The target is a GIY-YIG domain-containing protein from the Patescibacteria group.

Target sequence: MYFVYFLQSLKNNKVYIGSTEKLPEIRLKEHNEGTNKFTRNNRPLKLVYFEKYFCKQDSTAREKFYKSGFGKMIKKIIIQTINNNAQFQPKADRPMAEVRVLH

Starting nanobody, numbered sequentially along the chain: QVQLVESGGGSVQAGGSLRLSCAASGVISSIYIMGWFRQAPGKQREFVAAIDVSSGTPYYADSVKGRFTITRDNAKNTMYLQMDSLKPEDTAVYYCNAHLLLRGGPQLTYWGQGTQVTVSS

Computed backbone of the complex, before any changes:
């Protein structure tokens, strides 16, 4: 199992994109422990999005896509959609969370 | 399936103190971060403080460091924000939130209804 994931800083809304063979929730915990230099200063982070792939090559290619010029635009749209839904659910029996799992 | 209830807001003079509470109930075992955000009139909601539920590690916005203290009482499932040395700039509606990460499932965010804090000069 291979994942592409987005983490978002609660402090400054900056988004980090990564890929991993671990469950995204395990990887999130590692980032919040301060072990990653790119996210250490943006803690605490939340897991806002992930995609699941059967092979590493597909997840690696998808990570590179989101870091490309067109992919960055798609990433921004995804993040805006997720953030808008979270902001529009101030009280609910079923709060909005924008997590995507393929399969 | 998480309910958050804030309390402790009110009006104080500059330099005063308030303590906000956020009581969590429902299916709370998957909460991994609890936090406080605030929104002043005409402004976007901004981060104030958060606490990692498992480690107890607190995080603060630069604007409140040294003045605000976030804590959590695990037995009561209640988060607190002690606000000292309050300034008029701290005037806002304060919201608590909770972030849940379900195993193999979505990340969920729950918000409280908010509590007003007013700091007069």
């Amino acid at each position: 199992m291979y994942f592409v994931y987005f983490l978002q800083s609660l402090k400054n809304n900056k988004v980090y994109i990564g890929s991993t063979e671990k469950l995204p929730e395990i990887r999130l915990k590692e980032h919040n422990e301060g072990t990653n230099k790119f996210t250490r200063n943006n803690r605490p982070l939340k897991l806002v999005y992930f995609e699941k792939y059967f092979c590493k090559q597909d997840s690696t290619a998808r990570e590179k896509f989101y870091k490309s010029g067109f992919g960055k635009m798609i990433k921004k749209i995804i993040i805006q959609t997720i953030n808008n839904n979270a902001q529009f659910q101030p009280k609910a029996d079923r709060p909005m969370a924008e997590v995507r799992v393929l399969h | 399936q998480v309910q958050l209830v804030e309390s402790g807001g009110g009006s104080v003079q500059a330099g005063g103190s308030l303590r906000l509470s956020c009581a969590a109930s429902g299916v709370i075992s998957s909460i991994y971060i609890m936090g406080w955000f605030r929104q002043a009139p005409g402004k976007q909601r901004e981060f104030v403080a958060a606490i990692d539920v498992s480690s107890g590690t607190p995080y603060y916005a630069d604007s409140v460091k040294g003045r605000f203290t976030i804590t959590r009482d695990n037995a009561k499932n209640t988060m607190y924000l002690q606000m000292d040395s309050l300034k008029p700039e701290d005037t806002a509606v304060y919201y608590c939130n909770a972030h849940l990460l379900l195993r193999g499932g979505p990340q969920l965010t729950y918000w409280g209804q908010g509590t007003q804090v007013t700091v007069s000069s």

All structures and binding effects below are computed rather than measured, so treat them as informed guesses.

## Positions 32, 33 and 59

The first variant, p.Tyr32Trp/p.Ile33Tyr/p.Tyr59His, is predicted to impair binding severely. In the starting design, our initial template, Tyr32 rests against target Leu28, Ile33 against target Pro44, and Tyr59 against target Arg43 and Pro44. The variant cannot be placed reliably on the target. Larger CDR1 side chains may crowd this patch, but no single mutation can be blamed.

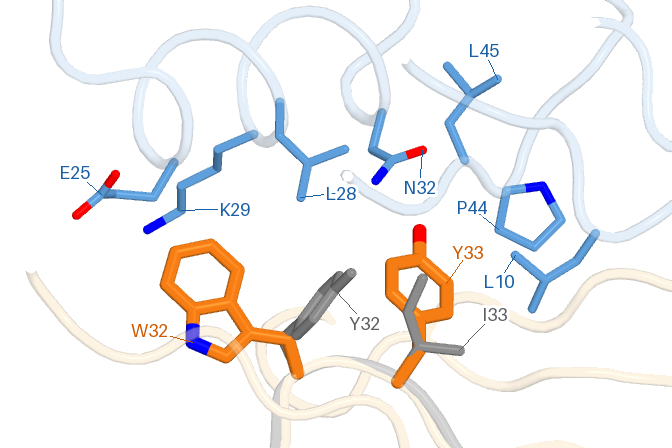
The p.Tyr32Trp/p.Ile33Tyr mutations overlaid on the template's pose near target Leu28 and Pro44, with old side chains gray, new ones orange and target residues blue. In every panel, a dashed line is a polar contact in that particular model; a bond that most other predictions lack is treated as absent in the text.

## An isomer at 108

With p.Leu108Ile, computed binding is essentially unchanged. Leu108 in CDR3 only grazes target Pro95 and Ala97, and isoleucine makes no lasting contact, so there seems little to lose. The template stays.

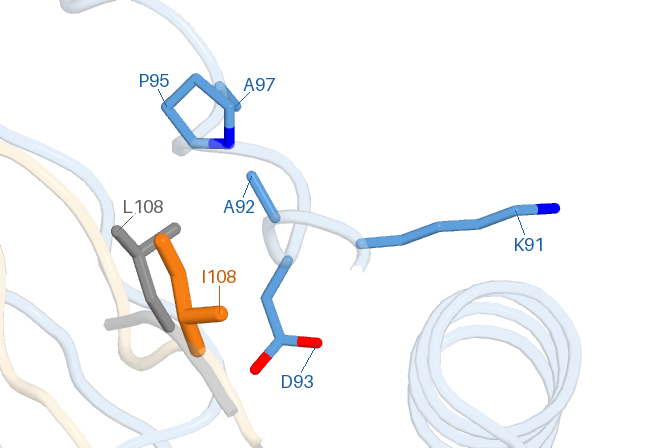
The p.Leu108Ile mutation beside target Pro95 and Ala97.

## Isoleucine in CDR2

Predicted affinity is far lower for p.Tyr59Ile. Tyrosine lies against target Arg43 and Pro44, whereas the variant has no dependable binding position. A flat aromatic ring suits both arginine and proline, and a short, branched side chain probably cannot replace it.

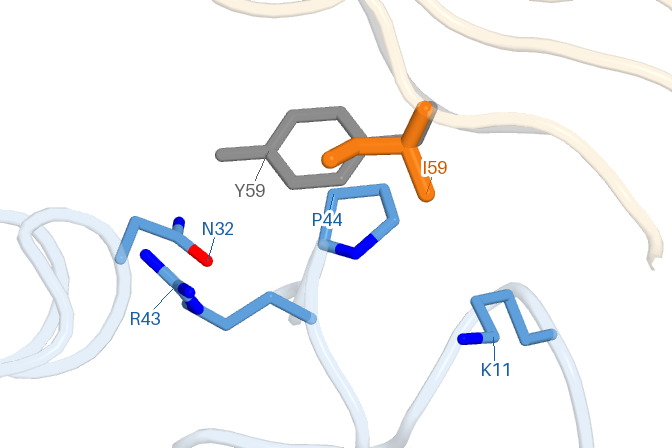
The p.Tyr59Ile variant overlaid on the template's pose near target Arg43 and Pro44.

## Valine at 50

The predicted effect of p.Ala50Val is negative. Ala50 in CDR2 just reaches target Pro44, and with valine the docking becomes uncertain. There may be too little room for the extra methyl groups.

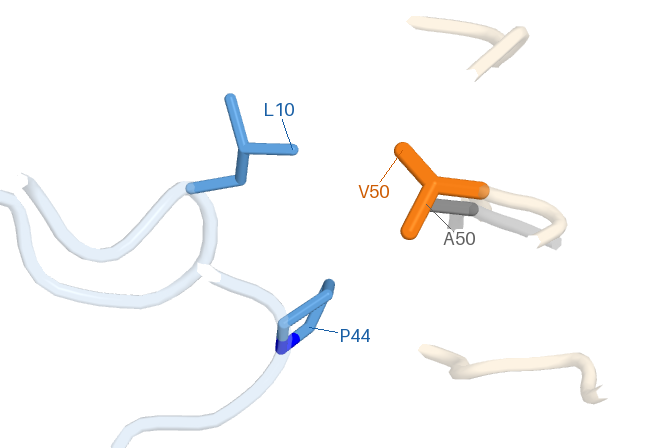
The p.Ala50Val mutation with target Leu10 and Pro44.

## The hydroxyl of Tyr110

The p.Tyr110Phe mutation is predicted to be harmless, but offers no gain and is not kept. Faint contacts between this CDR3 residue and target Ala92 and Asp93 disappear and the binder shifts, suggesting that they matter little.

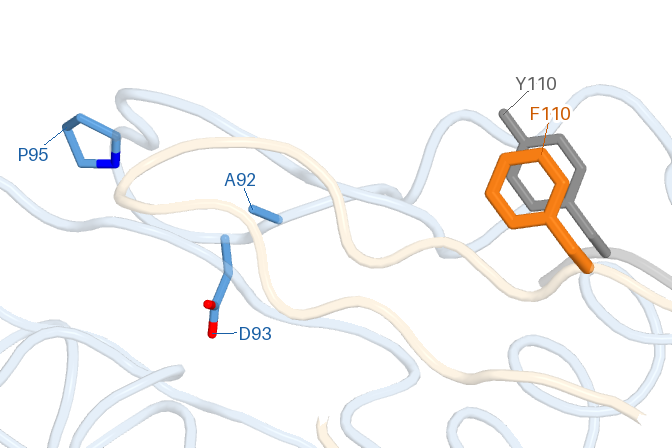
The p.Tyr110Phe mutation near target Ala92 and Asp93.

## The middle of CDR3

Computed binding holds level with p.Arg103Val/p.Gly105Lys/p.Pro106Val. In the template, Arg103 brushes target Glu25, Gly105 target Phe50, and Pro106 target Ala97 and Val99. The binder repositions, and none of the replacements finds a steady partner. They are not adopted.

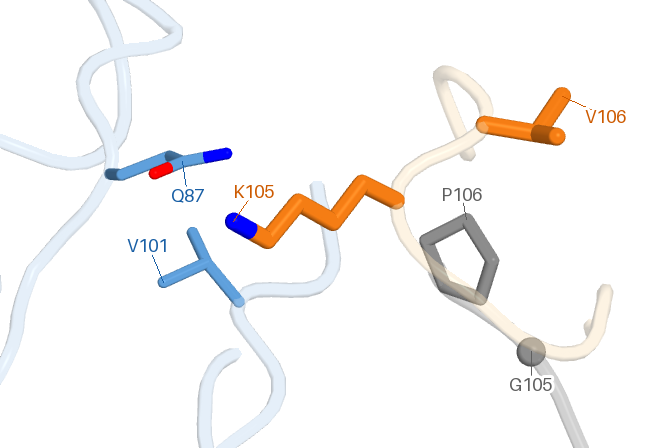
The p.Gly105Lys/p.Pro106Val mutations near target Gln87 and Val101, with the old binder overlaid on the new pose.

## Lysine at 103

The p.Arg103Lys swap is predicted to be neutral. Both side chains are positive and both only skim target Glu25, so the interface hardly changes and the template keeps arginine.

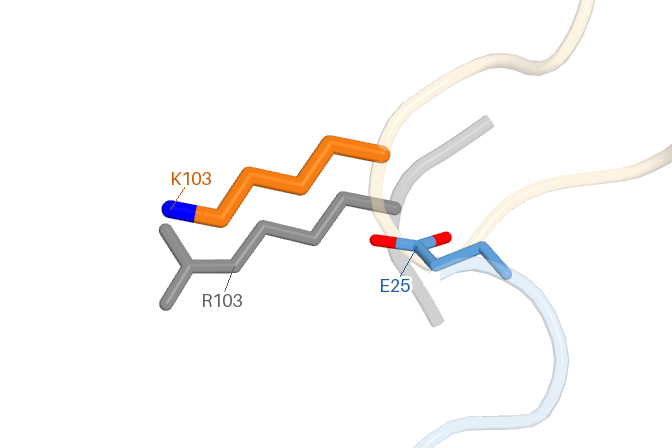
The p.Arg103Lys mutation beside target Glu25.

## Histidine at 101

Predicted affinity is about the same for p.Leu101His. Leu101 in CDR3 sits against target Glu25 and Leu47, while histidine retains only Glu25. A polar ring beside that acid might offset the lost hydrophobic contact. Leucine stays.

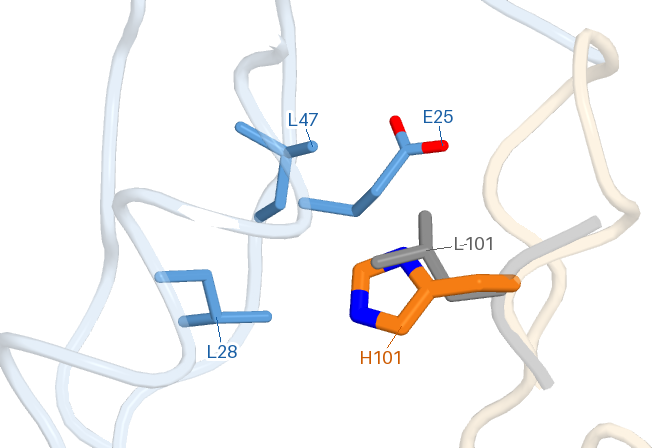
The p.Leu101His mutation among target Glu25, Leu28 and Leu47.

## Serine at 107

With p.Gln107Ser, computed binding goes up sharply. Glutamine simply leans on Leu47, in a target strand. Serine pairs its backbone with that residue's backbone and also hydrogen-bonds to it through its side chain, while binder Pro106 gains contact with target Val48. The smaller residue probably lets CDR3 draw up to the strand's edge. This variant becomes the template.

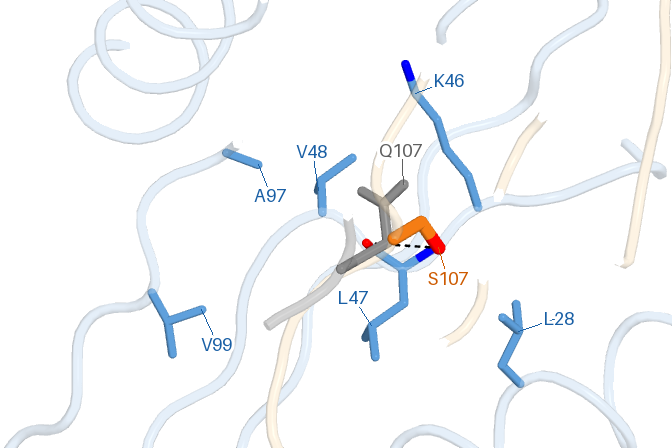
The p.Gln107Ser mutation alongside target Lys46, Leu47 and Val48.

## A charge at 106

The p.Pro106Glu mutation is predicted to be harmful. Glutamate trades proline's contact with target Val48 for a salt bridge to target Arg94. Meanwhile, Ser107 loses its backbone pairing with target Leu47, Gly104 its backbone hydrogen bond to target Glu25, and Leu101 its contact with target Leu28. The charge pair apparently cannot pay for disturbing the loop.

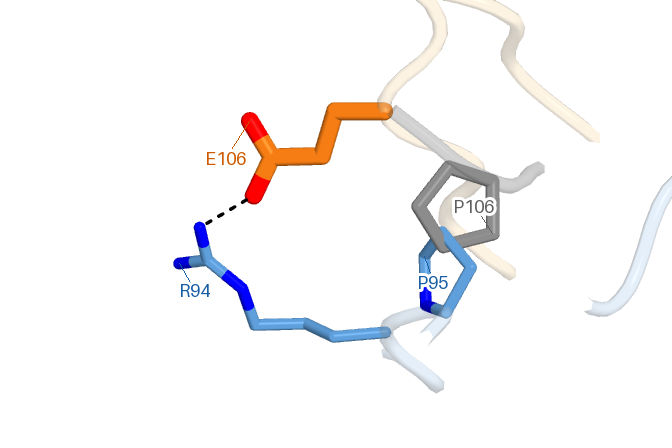
The p.Pro106Glu mutation near target Arg94 and Pro95, with the old binder overlaid on the new pose.

## An amide at 33

For p.Ile33Asn, the predicted effect is strongly negative. Isoleucine gives target Pro44 a nonpolar surface to rest on, and with asparagine no convincing complex emerges. A polar amide is likely a poor partner for the proline ring.

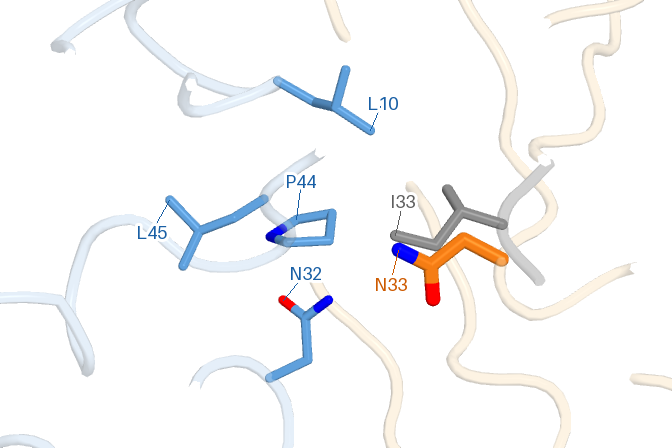
The p.Ile33Asn mutation near target Leu10 and Pro44.

## Tryptophan at 107

Computed binding goes down steeply with p.Ser107Trp. Where serine hydrogen-bonds to the backbone of target Leu47, tryptophan leaves the binder without a clear placement. Together with the glutamine comparison, this suggests that close approach to the strand needs a small residue.

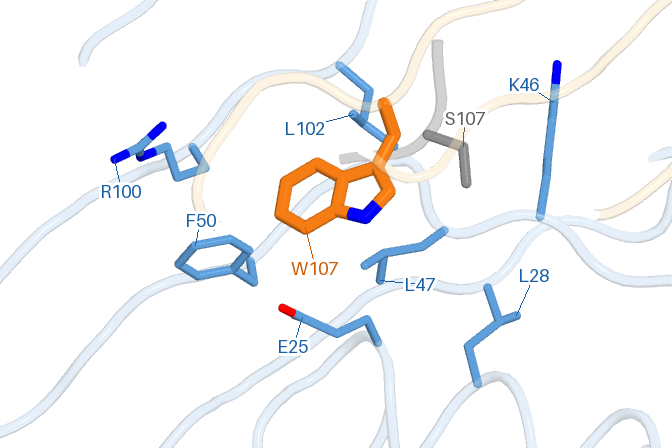
The p.Ser107Trp mutation near target Lys46, Leu47 and Phe50.

## Serine at 105

The p.Gly105Ser mutation is predicted to improve binding. Both residues make only glancing contact with target Leu47 and Phe50, so the contacts do not explain the gain. Serine is less flexible than glycine and might steady the loop. It joins Ser107 in the template.

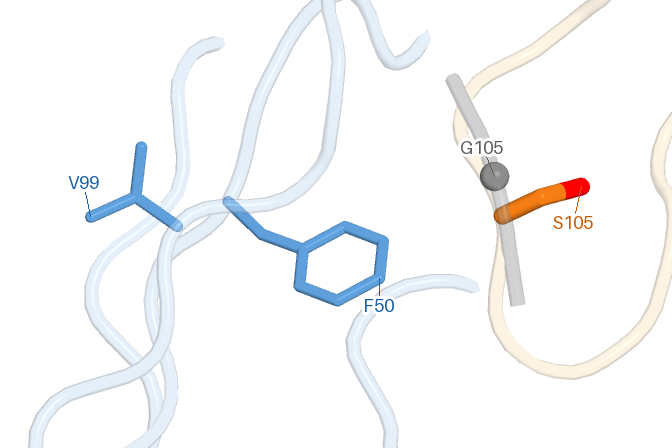
The p.Gly105Ser mutation with target Phe50 and Val99.

## Rearranging CDR3's aromatic rings

Predicted affinity is much lower with p.Leu101Phe/p.Leu102Phe/p.Tyr110Leu. In this template Leu101 contacts target Glu25 and Lys29. Phenylalanine keeps the former but exchanges the latter for target Leu28 and Leu47. Binder residue 102 still only grazes target Glu25, residue 110 loses target Ala92, and the binder moves. Added bulk may displace the loop, though the mutations' effects cannot be separated.

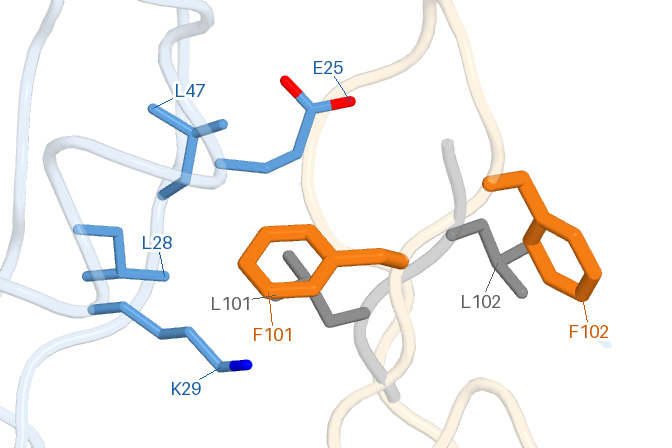
The p.Leu101Phe/p.Leu102Phe mutations with target Glu25, Leu28, Lys29 and Leu47.

## Leucine at 33

The predicted effect of p.Ile33Leu is negligible. Leucine preserves the contact with target Pro44 and also reaches target Leu10. Set against asparagine, this suggests that a medium-sized hydrophobic side chain matters more than its exact branching. The template retains isoleucine.

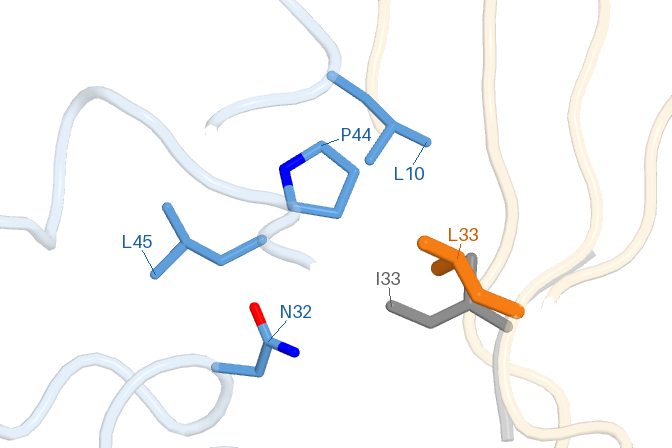
The p.Ile33Leu mutation beside target Leu10 and Pro44.

## Revisiting position 59

On the updated template, p.Tyr59Ile is again predicted to impair binding severely. Without the ring against target Arg43 and Pro44, the binder's position is once more unresolved. The CDR3 gains do not appear to make this CDR2 contact dispensable.

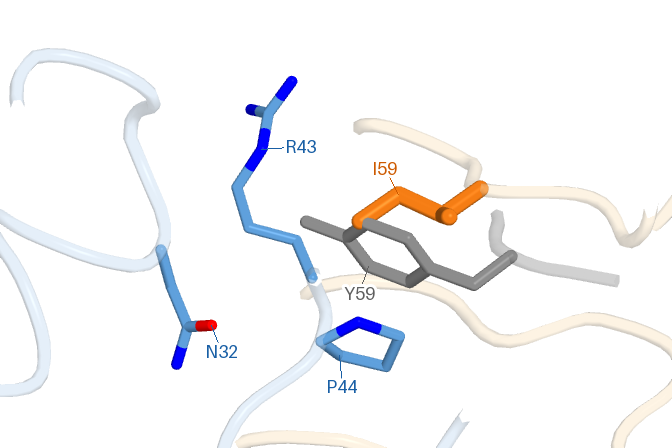
The p.Tyr59Ile mutation with target Asn32, Arg43 and Pro44.

## Positions 54, 104 and 108

The combination p.Ser54Asp/p.Gly104Leu/p.Leu108Ile is predicted to be helpful. Ser54 in CDR2 has no stable partner, but aspartate forms a salt bridge with Lys29 on a target helix. Leu104 keeps glycine's backbone hydrogen bond to target Glu25 and adds hydrophobic contact with target Phe3 and Leu23. Ile108 gives up leucine's contact with target Pro95.

The new contacts plausibly explain the gain, especially as p.Leu108Ile alone is neutral in the starting design, but neither of the other mutations is tested separately. All three enter the template.

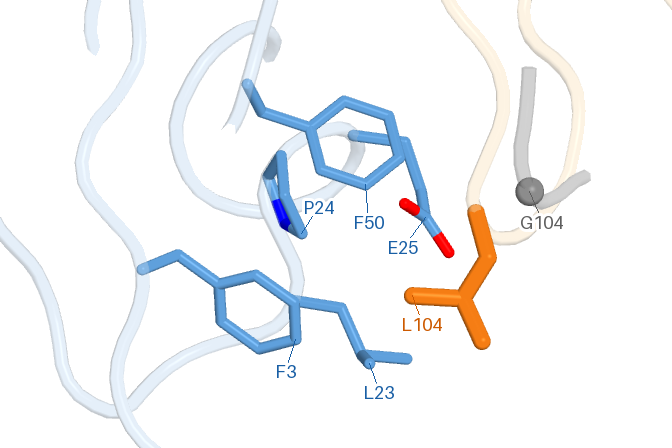
The p.Gly104Leu mutation near target Phe3, Leu23 and Glu25.

## Positions 32, 103 and 106

Computed binding falls a long way with p.Tyr32Ser/p.Arg103Asn/p.Pro106Ile. In the template, Tyr32 lies against target Leu28 and hydrogen-bonds to the backbone of target Leu45, Pro106 nestles against target Val48 and Phe50, and Arg103 merely brushes target Glu25. The variant yields no trustworthy docking. Losing Tyr32 or Pro106 seems the likelier cause, although neither change is isolated.

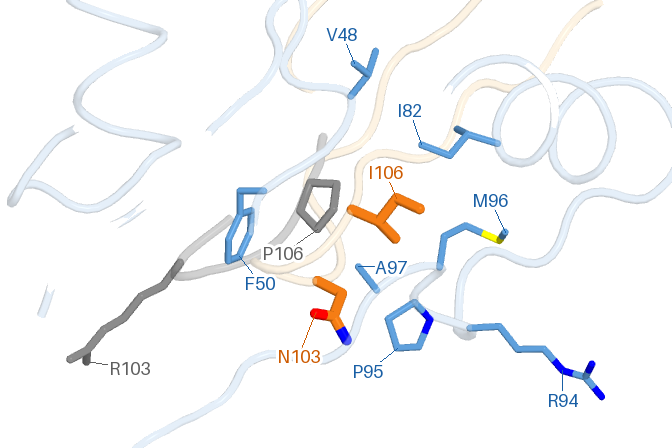
The p.Arg103Asn/p.Pro106Ile mutations, with target residues including Val48 and Phe50.

## Histidine at 110

With p.Tyr110His, predicted affinity hardly moves. The binder shifts, but neither side chain holds a contact with the target, which fits a peripheral role. The mutation is not carried forward.

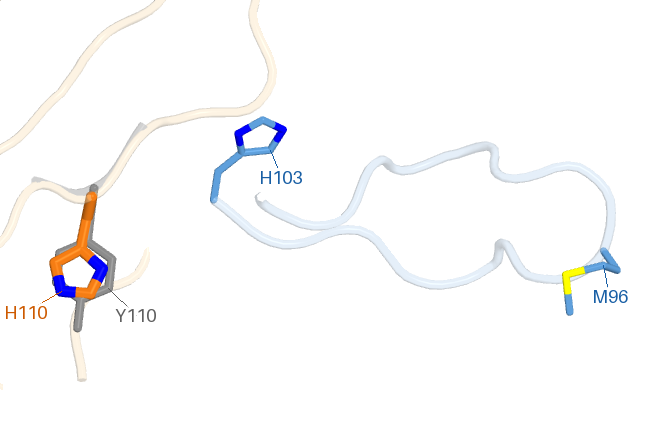
The p.Tyr110His mutation with target Met96 and His103.

## What this target wants

The best design is p.Ser54Asp/p.Gly104Leu/p.Gly105Ser/p.Gln107Ser/p.Leu108Ile. It has a confidently modelled interface and is predicted to bind far better than the starting nanobody.

Final sequence: QVQLVESGGGSVQAGGSLRLSCAASGVISSIYIMGWFRQAPGKQREFVAAIDVDSGTPYYADSVKGRFTITRDNAKNTMYLQMDSLKPEDTAVYYCNAHLLLRLSPSITYWGQGTQVTVSS

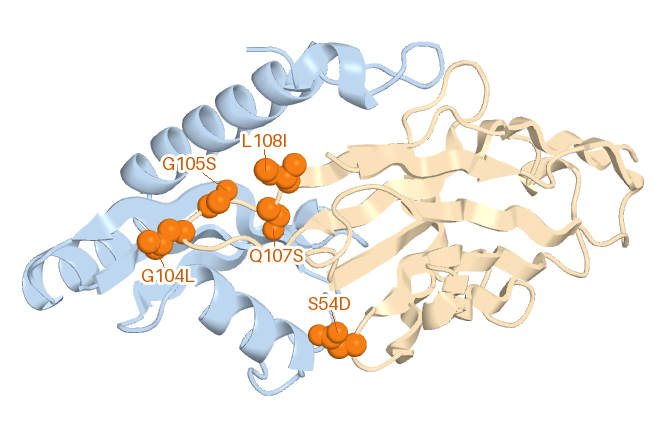
The final complex, with the target pale blue, the binder pale orange and side chains that differ from the start as orange spheres.

The predictions favor a CDR3 that pairs with the target's strand at Leu47, using a small, hydrogen-bonding serine at binder position 107. Nearby, they favor Pro106 against target Val48 and Phe50, and serine over glycine at 105. An acid at 54 facing target Lys29 and a hydrophobic residue at 104 reaching target Phe3 and Leu23 are supported as part of a combination.

They also favor keeping the other nonpolar contacts: tyrosine at 59 against target Arg43 and Pro44, isoleucine or leucine at 33 against that same proline, and probably tyrosine at 32 against target Leu28. Binder Phe47 and His99 cover target Leu10 but are untested, while Leu101 meets target Glu25 and Lys29.

The changes they disfavor are tryptophan at 107, glutamate at 106, asparagine at 33, isoleucine at 59 and valine at 50. Conservative swaps at binder positions 103, 108 and 110 are predicted to make little difference on their own.